# Side-chain changes in a minibinder against a bacterial Fis family regulator

An arginine on one of the target's helices offers a long, positively charged side chain to the binding site, and the starting design meets it with both hydrogen bonds and a salt bridge. The target is a bacterial transcriptional regulator of the Fis family, and the binder is a 71-residue protein with three helices. All structures here are computed models, so every effect on binding is a prediction rather than a measurement.

Target sequence: MLDPISMVVTALVTGAAAALKPTAEQAIKDAYAGLKELIQRKYERVNIKALEEKPKSKPRQDSVREDLEETDVGQDEEVLRQAQVLLQAIEKQAPEVAGEVGVKLEDIKGGAALRIQDIIASGTGVDVKNAEIQGDIDIKQVRSGQTNNPPK

Starting binder sequence: SNEAERQIAFIESMLKDVRKSAKDSSDIQKIVDHLEKSLKKLKKKGGLSPSDKKRLSIIFEIALFLWLKLN

In silico complex, binder last:
Amino acid sequence: MLDPISMVVTALVTGAAAALKPTAEQAIKDAYAGLKELIQRKYERVNIKALEEKPKSKPRQDSVREDLEETDVGQDEEVLRQAQVLLQAIEKQAPEVAGEVGVKLEDIKGGAALRIQDIIASGTGVDVKNAEIQGDIDIKQVRSGQTNNPPK
Amino acid sequence: SNEAERQIAFIESMLKDVRKSAKDSSDIQKIVDHLEKSLKKLKKKGGLSPSDKKRLSIIFEIALFLWLKLN
């Protein structure tokens, strides 16, 4: 399940793993530094340093999540926007990093694409998960009577 | 007030960016219209069931996907 705090956690974990490599792309380094600076200045109790030492460590990932859950960061548009910018940079320039740290960045990208494919099979008057999509999104699903549906 | 209302507000801000980035795509505008309509229904409920929270999470995921692809 994806929510704003989970987005920030994903950005910090993948950012720490991607940006601190000697060969990291400058856009990733800059976006990570921006997110880190915002969080350290606004939410001093969030221990990013421990995560940076071992970004693959599940206990340290969970510890940062717990720190963030004690803050109002899920309501902080400035931090959420910077997390989006970092995730976009990682997706474009270092997409393999999410697998290295066990974070489901692919769920953000691939799960939404699969859900959009399922939505395309639906007709009029449906909820979000069944909306039909064409155009700039790469959708390979055949539109056949998969569904209209209804029901559940 | 709260977590759900602020999550909805953030999703609405992402969808506003998507509209701007894809102003020439009527297909994307229709997707955004559907997502905003669903968010409006959720805002009216005052309290979200587990099913409603799952729908909100799906909307957030779709909005984030579009934002990442189009911005």
């Amino acid at each position: 399940m994806l929510d704003p705090i989970s987005m920030v956690v994903t950005a910090l974990v993948t950012g720490a793993a991607a940006a601190l490599k000697p060969t990291a792309e400058q856009a990733i380094k800059d976006a990570y530094a921006g997110l880190k600076e915002l969080i350290q200045r606004k939410y001093e109790r969030v221990n990013i340093k421990a995560l940076e030492e071992k970004p693959k460590s599940k206990p340290r990932q969970d510890s940062v999540r717990e720190d963030l859950e004690e803050t109002d960061v899920g309501q902080d548009e400035e931090v959420l926007r910077q997390a989006q910018v970092l995730l976009q940079a990682i997706e474009k320039q270092a997409p393999e990093v999410a697998g290295e740290v066990g974070v489901k960045l692919e769920d953000i990208k691939g799960g939404a694409a699969l859900r959009i494919q399922d939505i395309i099979a639906s007709g009029t008057g449906v909820d979000v998960k069944n909306a039909e999509i064409q155009g700039d999104i790469d959708i390979k699903q055949v539109r056949s009577g998969q569904t209209n549906n209804p029901p559940k | 007030s709260n977590e759900a209302e602020r999550q909805i507000a953030f999703i609405e801000s992402m969808l506003k960016d998507v509209r701007k980035s894809a102003k020439d795509s009527s297909d994307i505008q229709k997707i955004v219209d559907h997502l905003e309509k669903s968010l409006k229904k959720l805002k009216k409920k005052g309290g979200l069931s587990p099913s409603d929270k799952k729908r909100l999470s799906i909307i957030f995921e779709i909005a984030l996907f579009l934002w990442l692809k189009l911005n």

That arginine, the target's Arg81, faces Ser13 and Asp17 on the binder's first helix. Much of the remaining contact comes from the binder's third helix, which lies against target residues including Leu2, Met7, Gln88 and Ala112. Each design below mutates the baseline, the best binder so far, and is compared with it.

## 1. Met14Asn

Met14Asn comes out ahead of the starting design in the prediction. On the binder's first helix, methionine packs against the target's Gln84, whereas asparagine forms hydrogen bonds to both Gln84 and Arg81. A small amide plausibly suits these polar neighbours better than a hydrophobic chain does. The pose also shifts, bringing binder His34 against target Ile119 and binder Trp67 against Arg81, so the gain may not be purely local. Asn14 enters the baseline.

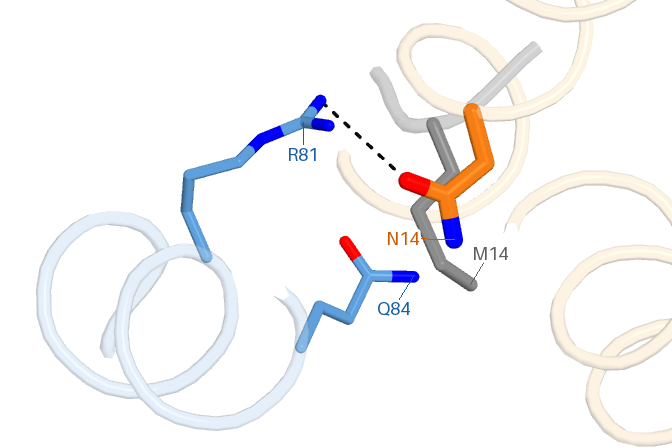
Met14Asn is shown beside the target's Arg81 and Gln84, with the old side chain in gray, the new one in orange and target residues in blue. Here and below, any dashes link polar atoms that lie close in one sampled model; some don't hold up in repeat predictions, and the text doesn't count them.

## 2. Leu64Phe

With Leu64Phe, the prediction puts the design far behind. Leucine on the third helix rests against the target's Met7 and Gln84, while the variant has no reliable placement on the target. The larger, rigid ring may be hard to accommodate among the baseline's present side chains. The baseline keeps leucine.

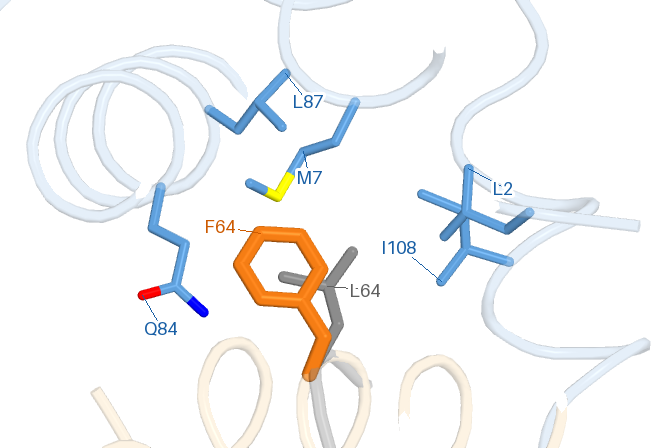
Leu64Phe is overlaid on the baseline pose near target Leu2, Met7, Gln84, Leu87 and Ile108.

## 3. Leu68Ser

Leu68Ser comes out far behind in the prediction and is discarded. Near the end of the third helix, leucine packs against the target's Leu87 and Gln88 and makes a backbone hydrogen bond with Gln88. Serine could keep a backbone bond but offers little nonpolar surface, which may be why no dependable complex emerges.

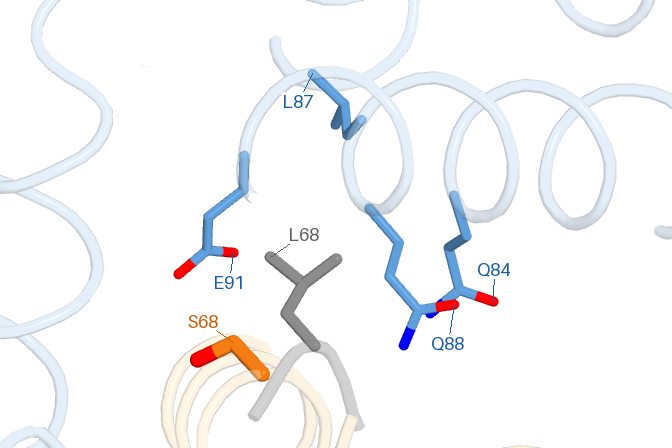
Leu68Ser is superimposed on the baseline pose with target Gln84, Leu87, Gln88 and Glu91.

## 4. Glu3Ala

The prediction places Glu3Ala well behind the baseline, which stays as it is. At the start of the first helix, glutamate lies against Gln75, in a target loop, and forms a hydrogen bond to it. Alanine lacks both the reach and the polar group, so the variant's uncertain pose may reflect the loss of an anchor at the edge of the site.

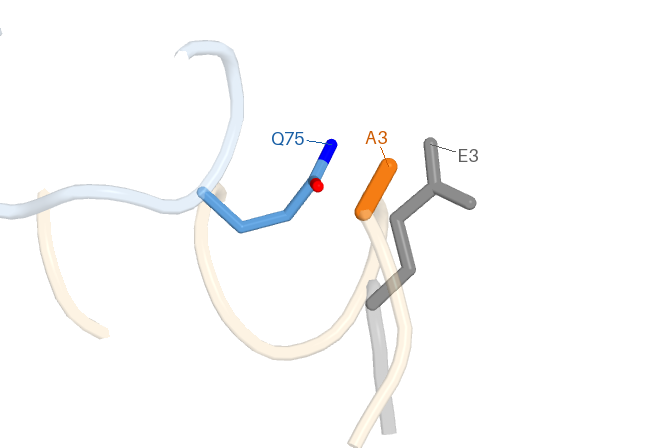
Glu3Ala is placed on the baseline pose beside target Gln75.

## 5. Ser38Gln

Ser38Gln also comes out far behind in the prediction and is dropped. This second-helix serine has no consistent contact with the target, yet the glutamine variant cannot be positioned with confidence. The contacts do not explain the result.

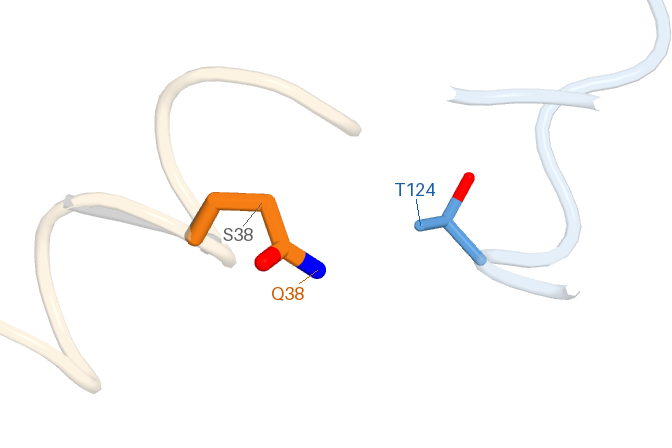
Ser38Gln is overlaid on the baseline pose near target Thr124.

## 6. Phe65Leu

For Phe65Leu, the predicted result is behind the baseline. The third-helix phenylalanine covers the target's Ile108, Lys109, Ala112 and Ile139. Leucine is still hydrophobic, but it is smaller and has no flat face, and its binding pose is uncertain. This patch seems to favor an aromatic ring, and phenylalanine stays.

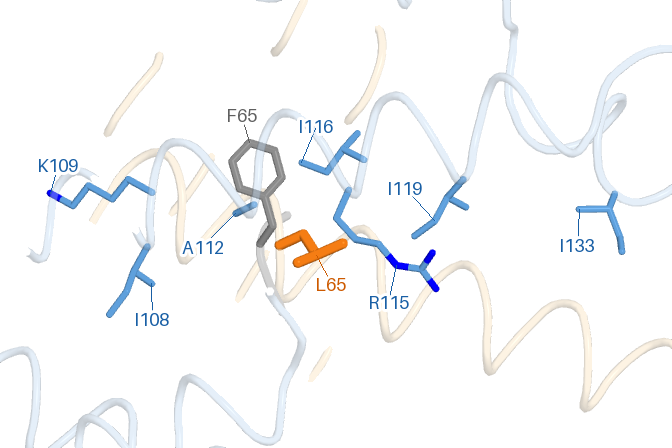
Phe65Leu is shown among target Ile108, Lys109, Ala112, Arg115, Ile116, Ile119 and Ile133.

## 7. Arg55Ser

Arg55Ser falls far behind in the prediction, so arginine is retained. This third-helix residue has no lasting contact with the target, and no lost interaction accounts for the variant's unsettled pose. Arginine may instead support the binder's own helix or charge balance, though that is conjecture.

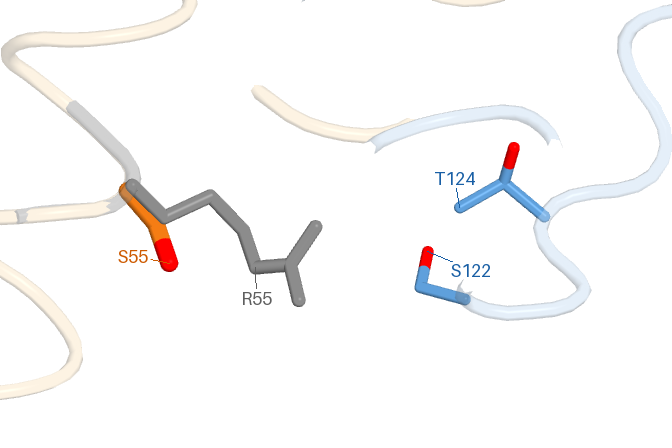
Arg55Ser is set on the baseline pose near target Ser122 and Thr124.

## 8. Phe10Tyr + Leu35Glu

Together, Phe10Tyr + Leu35Glu come out far behind in the prediction, and neither is kept. Phe10, on the first helix, nestles among the target's Met7, Glu77, Leu80, Arg81 and Gln84, while Leu35, on the second, touches the target's Ile119. The mutations add a hydroxyl to a well-enclosed ring and put a charge beside a hydrophobic residue. Either could explain why the model finds no trustworthy pose.

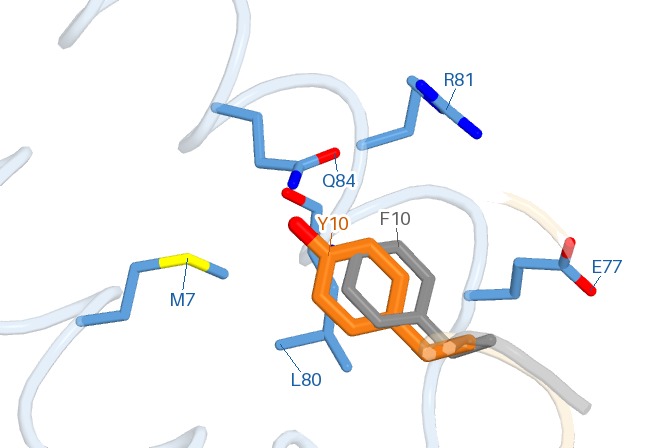
Phe10Tyr is overlaid on the baseline pose with target Met7, Glu77, Leu80, Arg81 and Gln84.

## 9. Phe10Leu + Phe65Asn

The design with Phe10Leu + Phe65Asn ends up far behind in the prediction and is set aside. It removes two rings, one from the target's Met7 and Leu80 patch and one from the patch around Ile108 and Ala112, and no clear binding arrangement remains. Small, polar asparagine looks poorly suited to the latter surface, but the two effects cannot be separated.

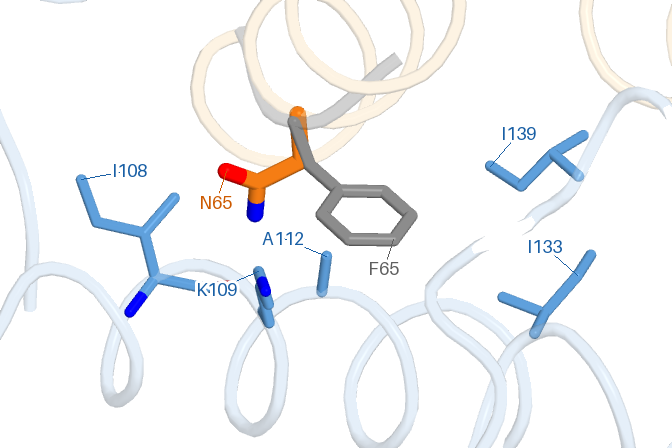
Phe65Asn is superimposed on the baseline pose among target Ile108, Lys109, Ala112, Ile133 and Ile139.

## 10. Trp67Phe

Trp67Phe comes out behind in the prediction. Tryptophan on the third helix spreads along a target helix, touching Arg81, Gln84, Val85 and Gln88, whereas the phenylalanine variant has no secure pose. A single ring probably covers too little of this stretch, and the baseline keeps tryptophan.

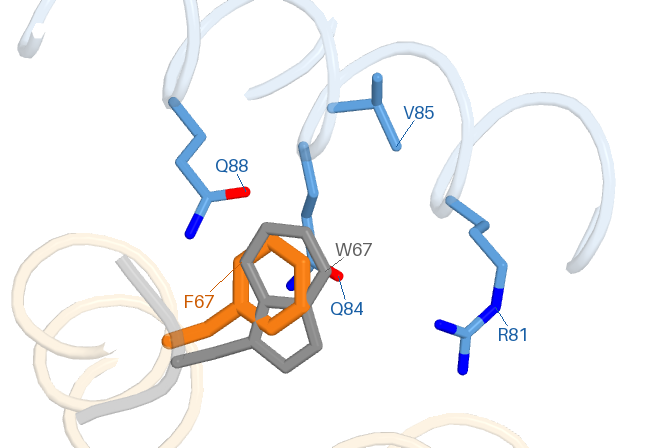
Trp67Phe is shown against target Arg81, Gln84, Val85 and Gln88.

## 11. Lys30Thr + Arg55Glu

The prediction leaves Lys30Thr + Arg55Glu far behind, and the baseline is unchanged. Neither Lys30, on the second helix, nor Arg55 regularly touches the target, so contacts cannot explain the loss of a well-defined pose. Both mutations make the binder more negative. The result agrees with Arg55Ser, although Lys30Thr may also contribute.

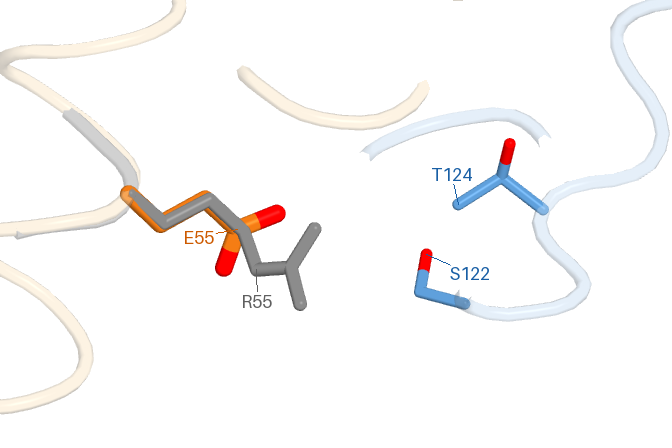
Arg55Glu is placed on the baseline pose near target Ser122 and Thr124.

## 12. Ile58Arg

Ile58Arg comes out a long way behind in the prediction and is not adopted. Isoleucine on the third helix packs against the target's Arg115, whose side chain has a nonpolar stem and a charged tip. A second arginine could replace that packing with charge repulsion, which would fit the variant's uncertain placement.

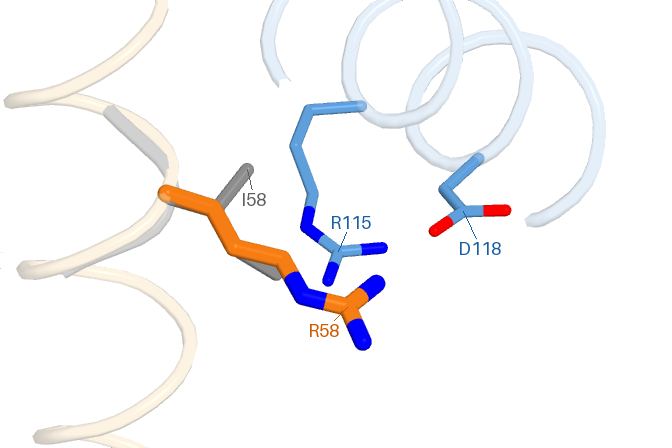
Ile58Arg is overlaid on the baseline pose beside target Arg115 and Asp118.

## 13. Leu64Phe + Phe65Tyr

Combined, Leu64Phe + Phe65Tyr come out ahead in the prediction, and both enter the baseline. Phe64 keeps leucine's contacts with the target's Met7 and Gln84 and also reaches Leu2, Leu87, Leu105 and Ile108. Tyr65 stays on the target's Lys109 and Ala112, trades Ile108 and Ile139 for Ile116, Ile133 and Asp136, and forms a hydrogen bond to Asp136. The binder's Lys69 gains a salt bridge to the same aspartate.

Leu64Phe alone came out far behind, so its effect depends on its neighbour. One reading is that tyrosine, drawn toward Asp136, frees space near Ile108 for the new ring. Phe65Tyr is never tested alone, however, so the gain belongs to the pair.

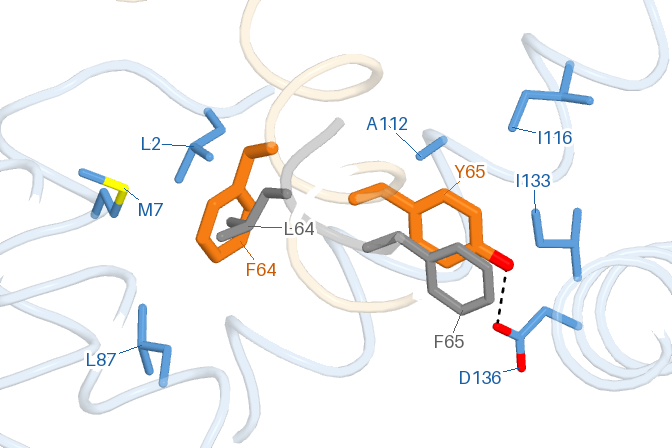
Leu64Phe + Phe65Tyr are shown with target Leu2, Met7, Leu87, Ala112, Ile116, Ile133 and Asp136.

## 14. Ile62Leu + Leu68Met

Against the new baseline, Ile62Leu + Leu68Met come out far behind in the prediction and are discarded. On the third helix, Ile62 packs against the target's Arg115 and Ile116, and Leu68 against its Leu87 and Gln88. Both replacements are hydrophobic, yet the complex is no longer reliably modelled. Side-chain shape therefore seems to matter at one or both positions.

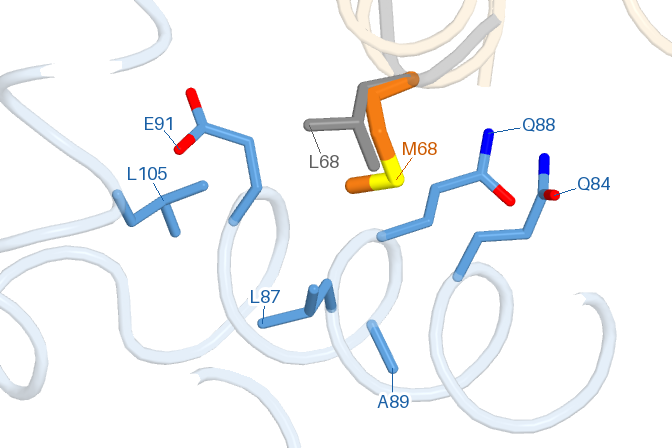
Leu68Met is overlaid on the baseline pose among target Gln84, Leu87, Gln88, Ala89, Glu91 and Leu105.

## 15. Ile62His + Leu68Ile

Ile62His + Leu68Ile trail far behind in the prediction, and neither is carried forward. Histidine brings a polar ring to the spot beside the target's Arg115 and Ile116. Isoleucine branches nearer the backbone than leucine and may fit less well against the target's Leu87. The pose is uncertain, and either mutation could be responsible.

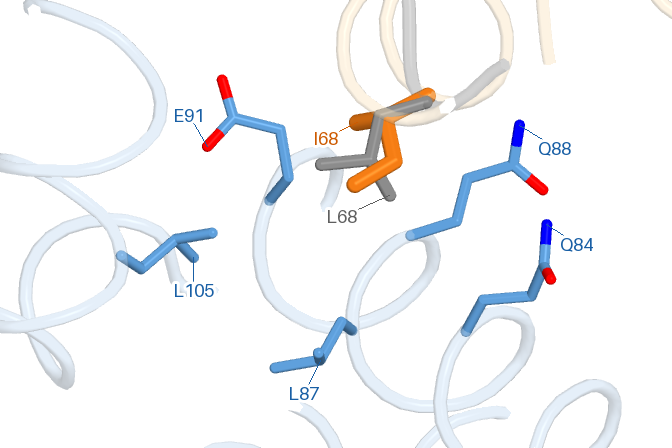
Leu68Ile is set on the baseline pose with target Gln84, Leu87, Gln88, Glu91 and Leu105.

## 16. Ile62Arg

On its own, Ile62Arg comes out far behind in the prediction, so isoleucine stays. A compact nonpolar group against the target's Arg115 and Ile116 gives way to a long cation, and no convincing pose results. Lost packing and repulsion from Arg115 are both plausible causes, as with Ile58Arg one helical turn away.

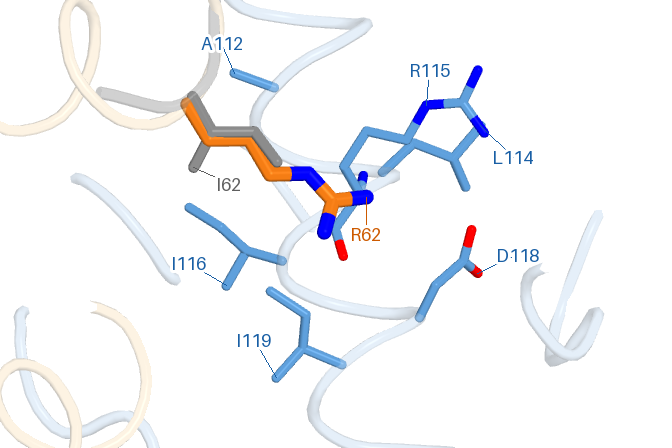
Ile62Arg is superimposed on the baseline pose near target Ala112, Leu114, Arg115, Ile116, Asp118 and Ile119.

## 17. Trp67Asp

The prediction puts Trp67Asp far behind, and it is dropped. In this baseline, tryptophan covers the target's Gln84, Val85 and Gln88. Aspartate is short and charged, and the variant cannot be placed reliably. Taken with the milder setback from phenylalanine, this suggests that the position needs a broad ring surface.

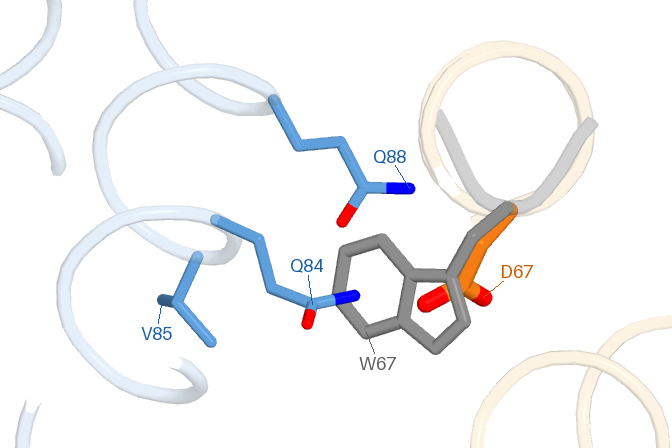
Trp67Asp is overlaid on the baseline pose against target Gln84, Val85 and Gln88.

## 18. Gln7His

Gln7His comes out ahead in the prediction and joins the baseline. On the first helix, both glutamine and histidine pack against the target's Pro4. A flat imidazole may sit more snugly on the proline ring, but the contact partner is unchanged and does not itself explain the gain.

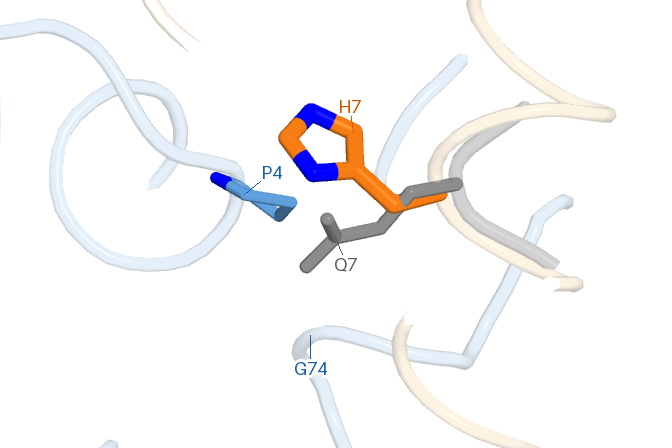
Gln7His is shown beside target Pro4 and Gly74.

## The resulting binder

The best design carries Gln7His + Met14Asn + Leu64Phe + Phe65Tyr. It comes out far ahead of the start in the prediction, with a confidently modelled interface.

Final binder sequence: SNEAERHIAFIESNLKDVRKSAKDSSDIQKIVDHLEKSLKKLKKKGGLSPSDKKRLSIIFEIAFYLWLKLN

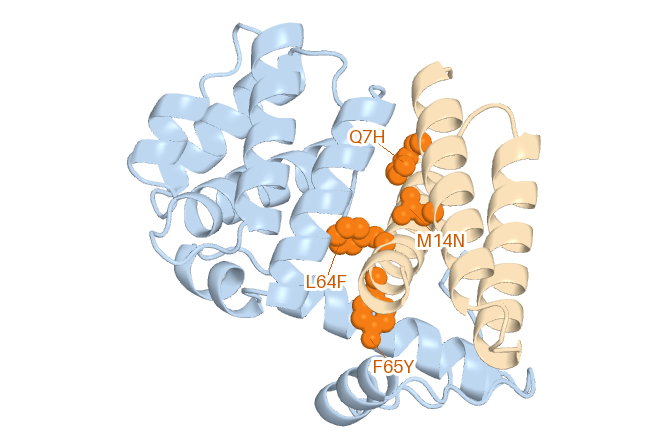
The whole final complex is shown with the target in pale blue, the binder in pale orange and the side chains that differ from the start as orange spheres.

## What this target wants from a binder

The predictions favor an interface carried by large side chains on the binder's third helix. Phe64 fills the space among the target's Leu2, Met7, Leu87 and Leu105, but is favored only alongside Tyr65, which combines ring packing with a hydrogen bond to the target's Asp136. The binder's Trp67 supplies a broad surface over target Gln84, Val85 and Gln88, with Leu68 next to it against Leu87. Binder positions 58 and 62 favor isoleucine beside the target's Arg115.

On the first helix, the models favor a mixture of rings and polar groups. The binder's Phe10 lies on target Met7 and Leu80, although it is only ever changed in pairs, and His7 lies on target Pro4. The binder's Asn14 forms a hydrogen bond to target Gln84, Ser13 and Asp17 engage Arg81, and Glu3 meets Gln75.

The predictions disfavor smaller side chains at binder positions 3, 65, 67 and 68, and positive charge facing the target's Arg115. They also argue for leaving the binder's Ser38 and Arg55 in place, since a residue with no regular target contact is not necessarily free to change.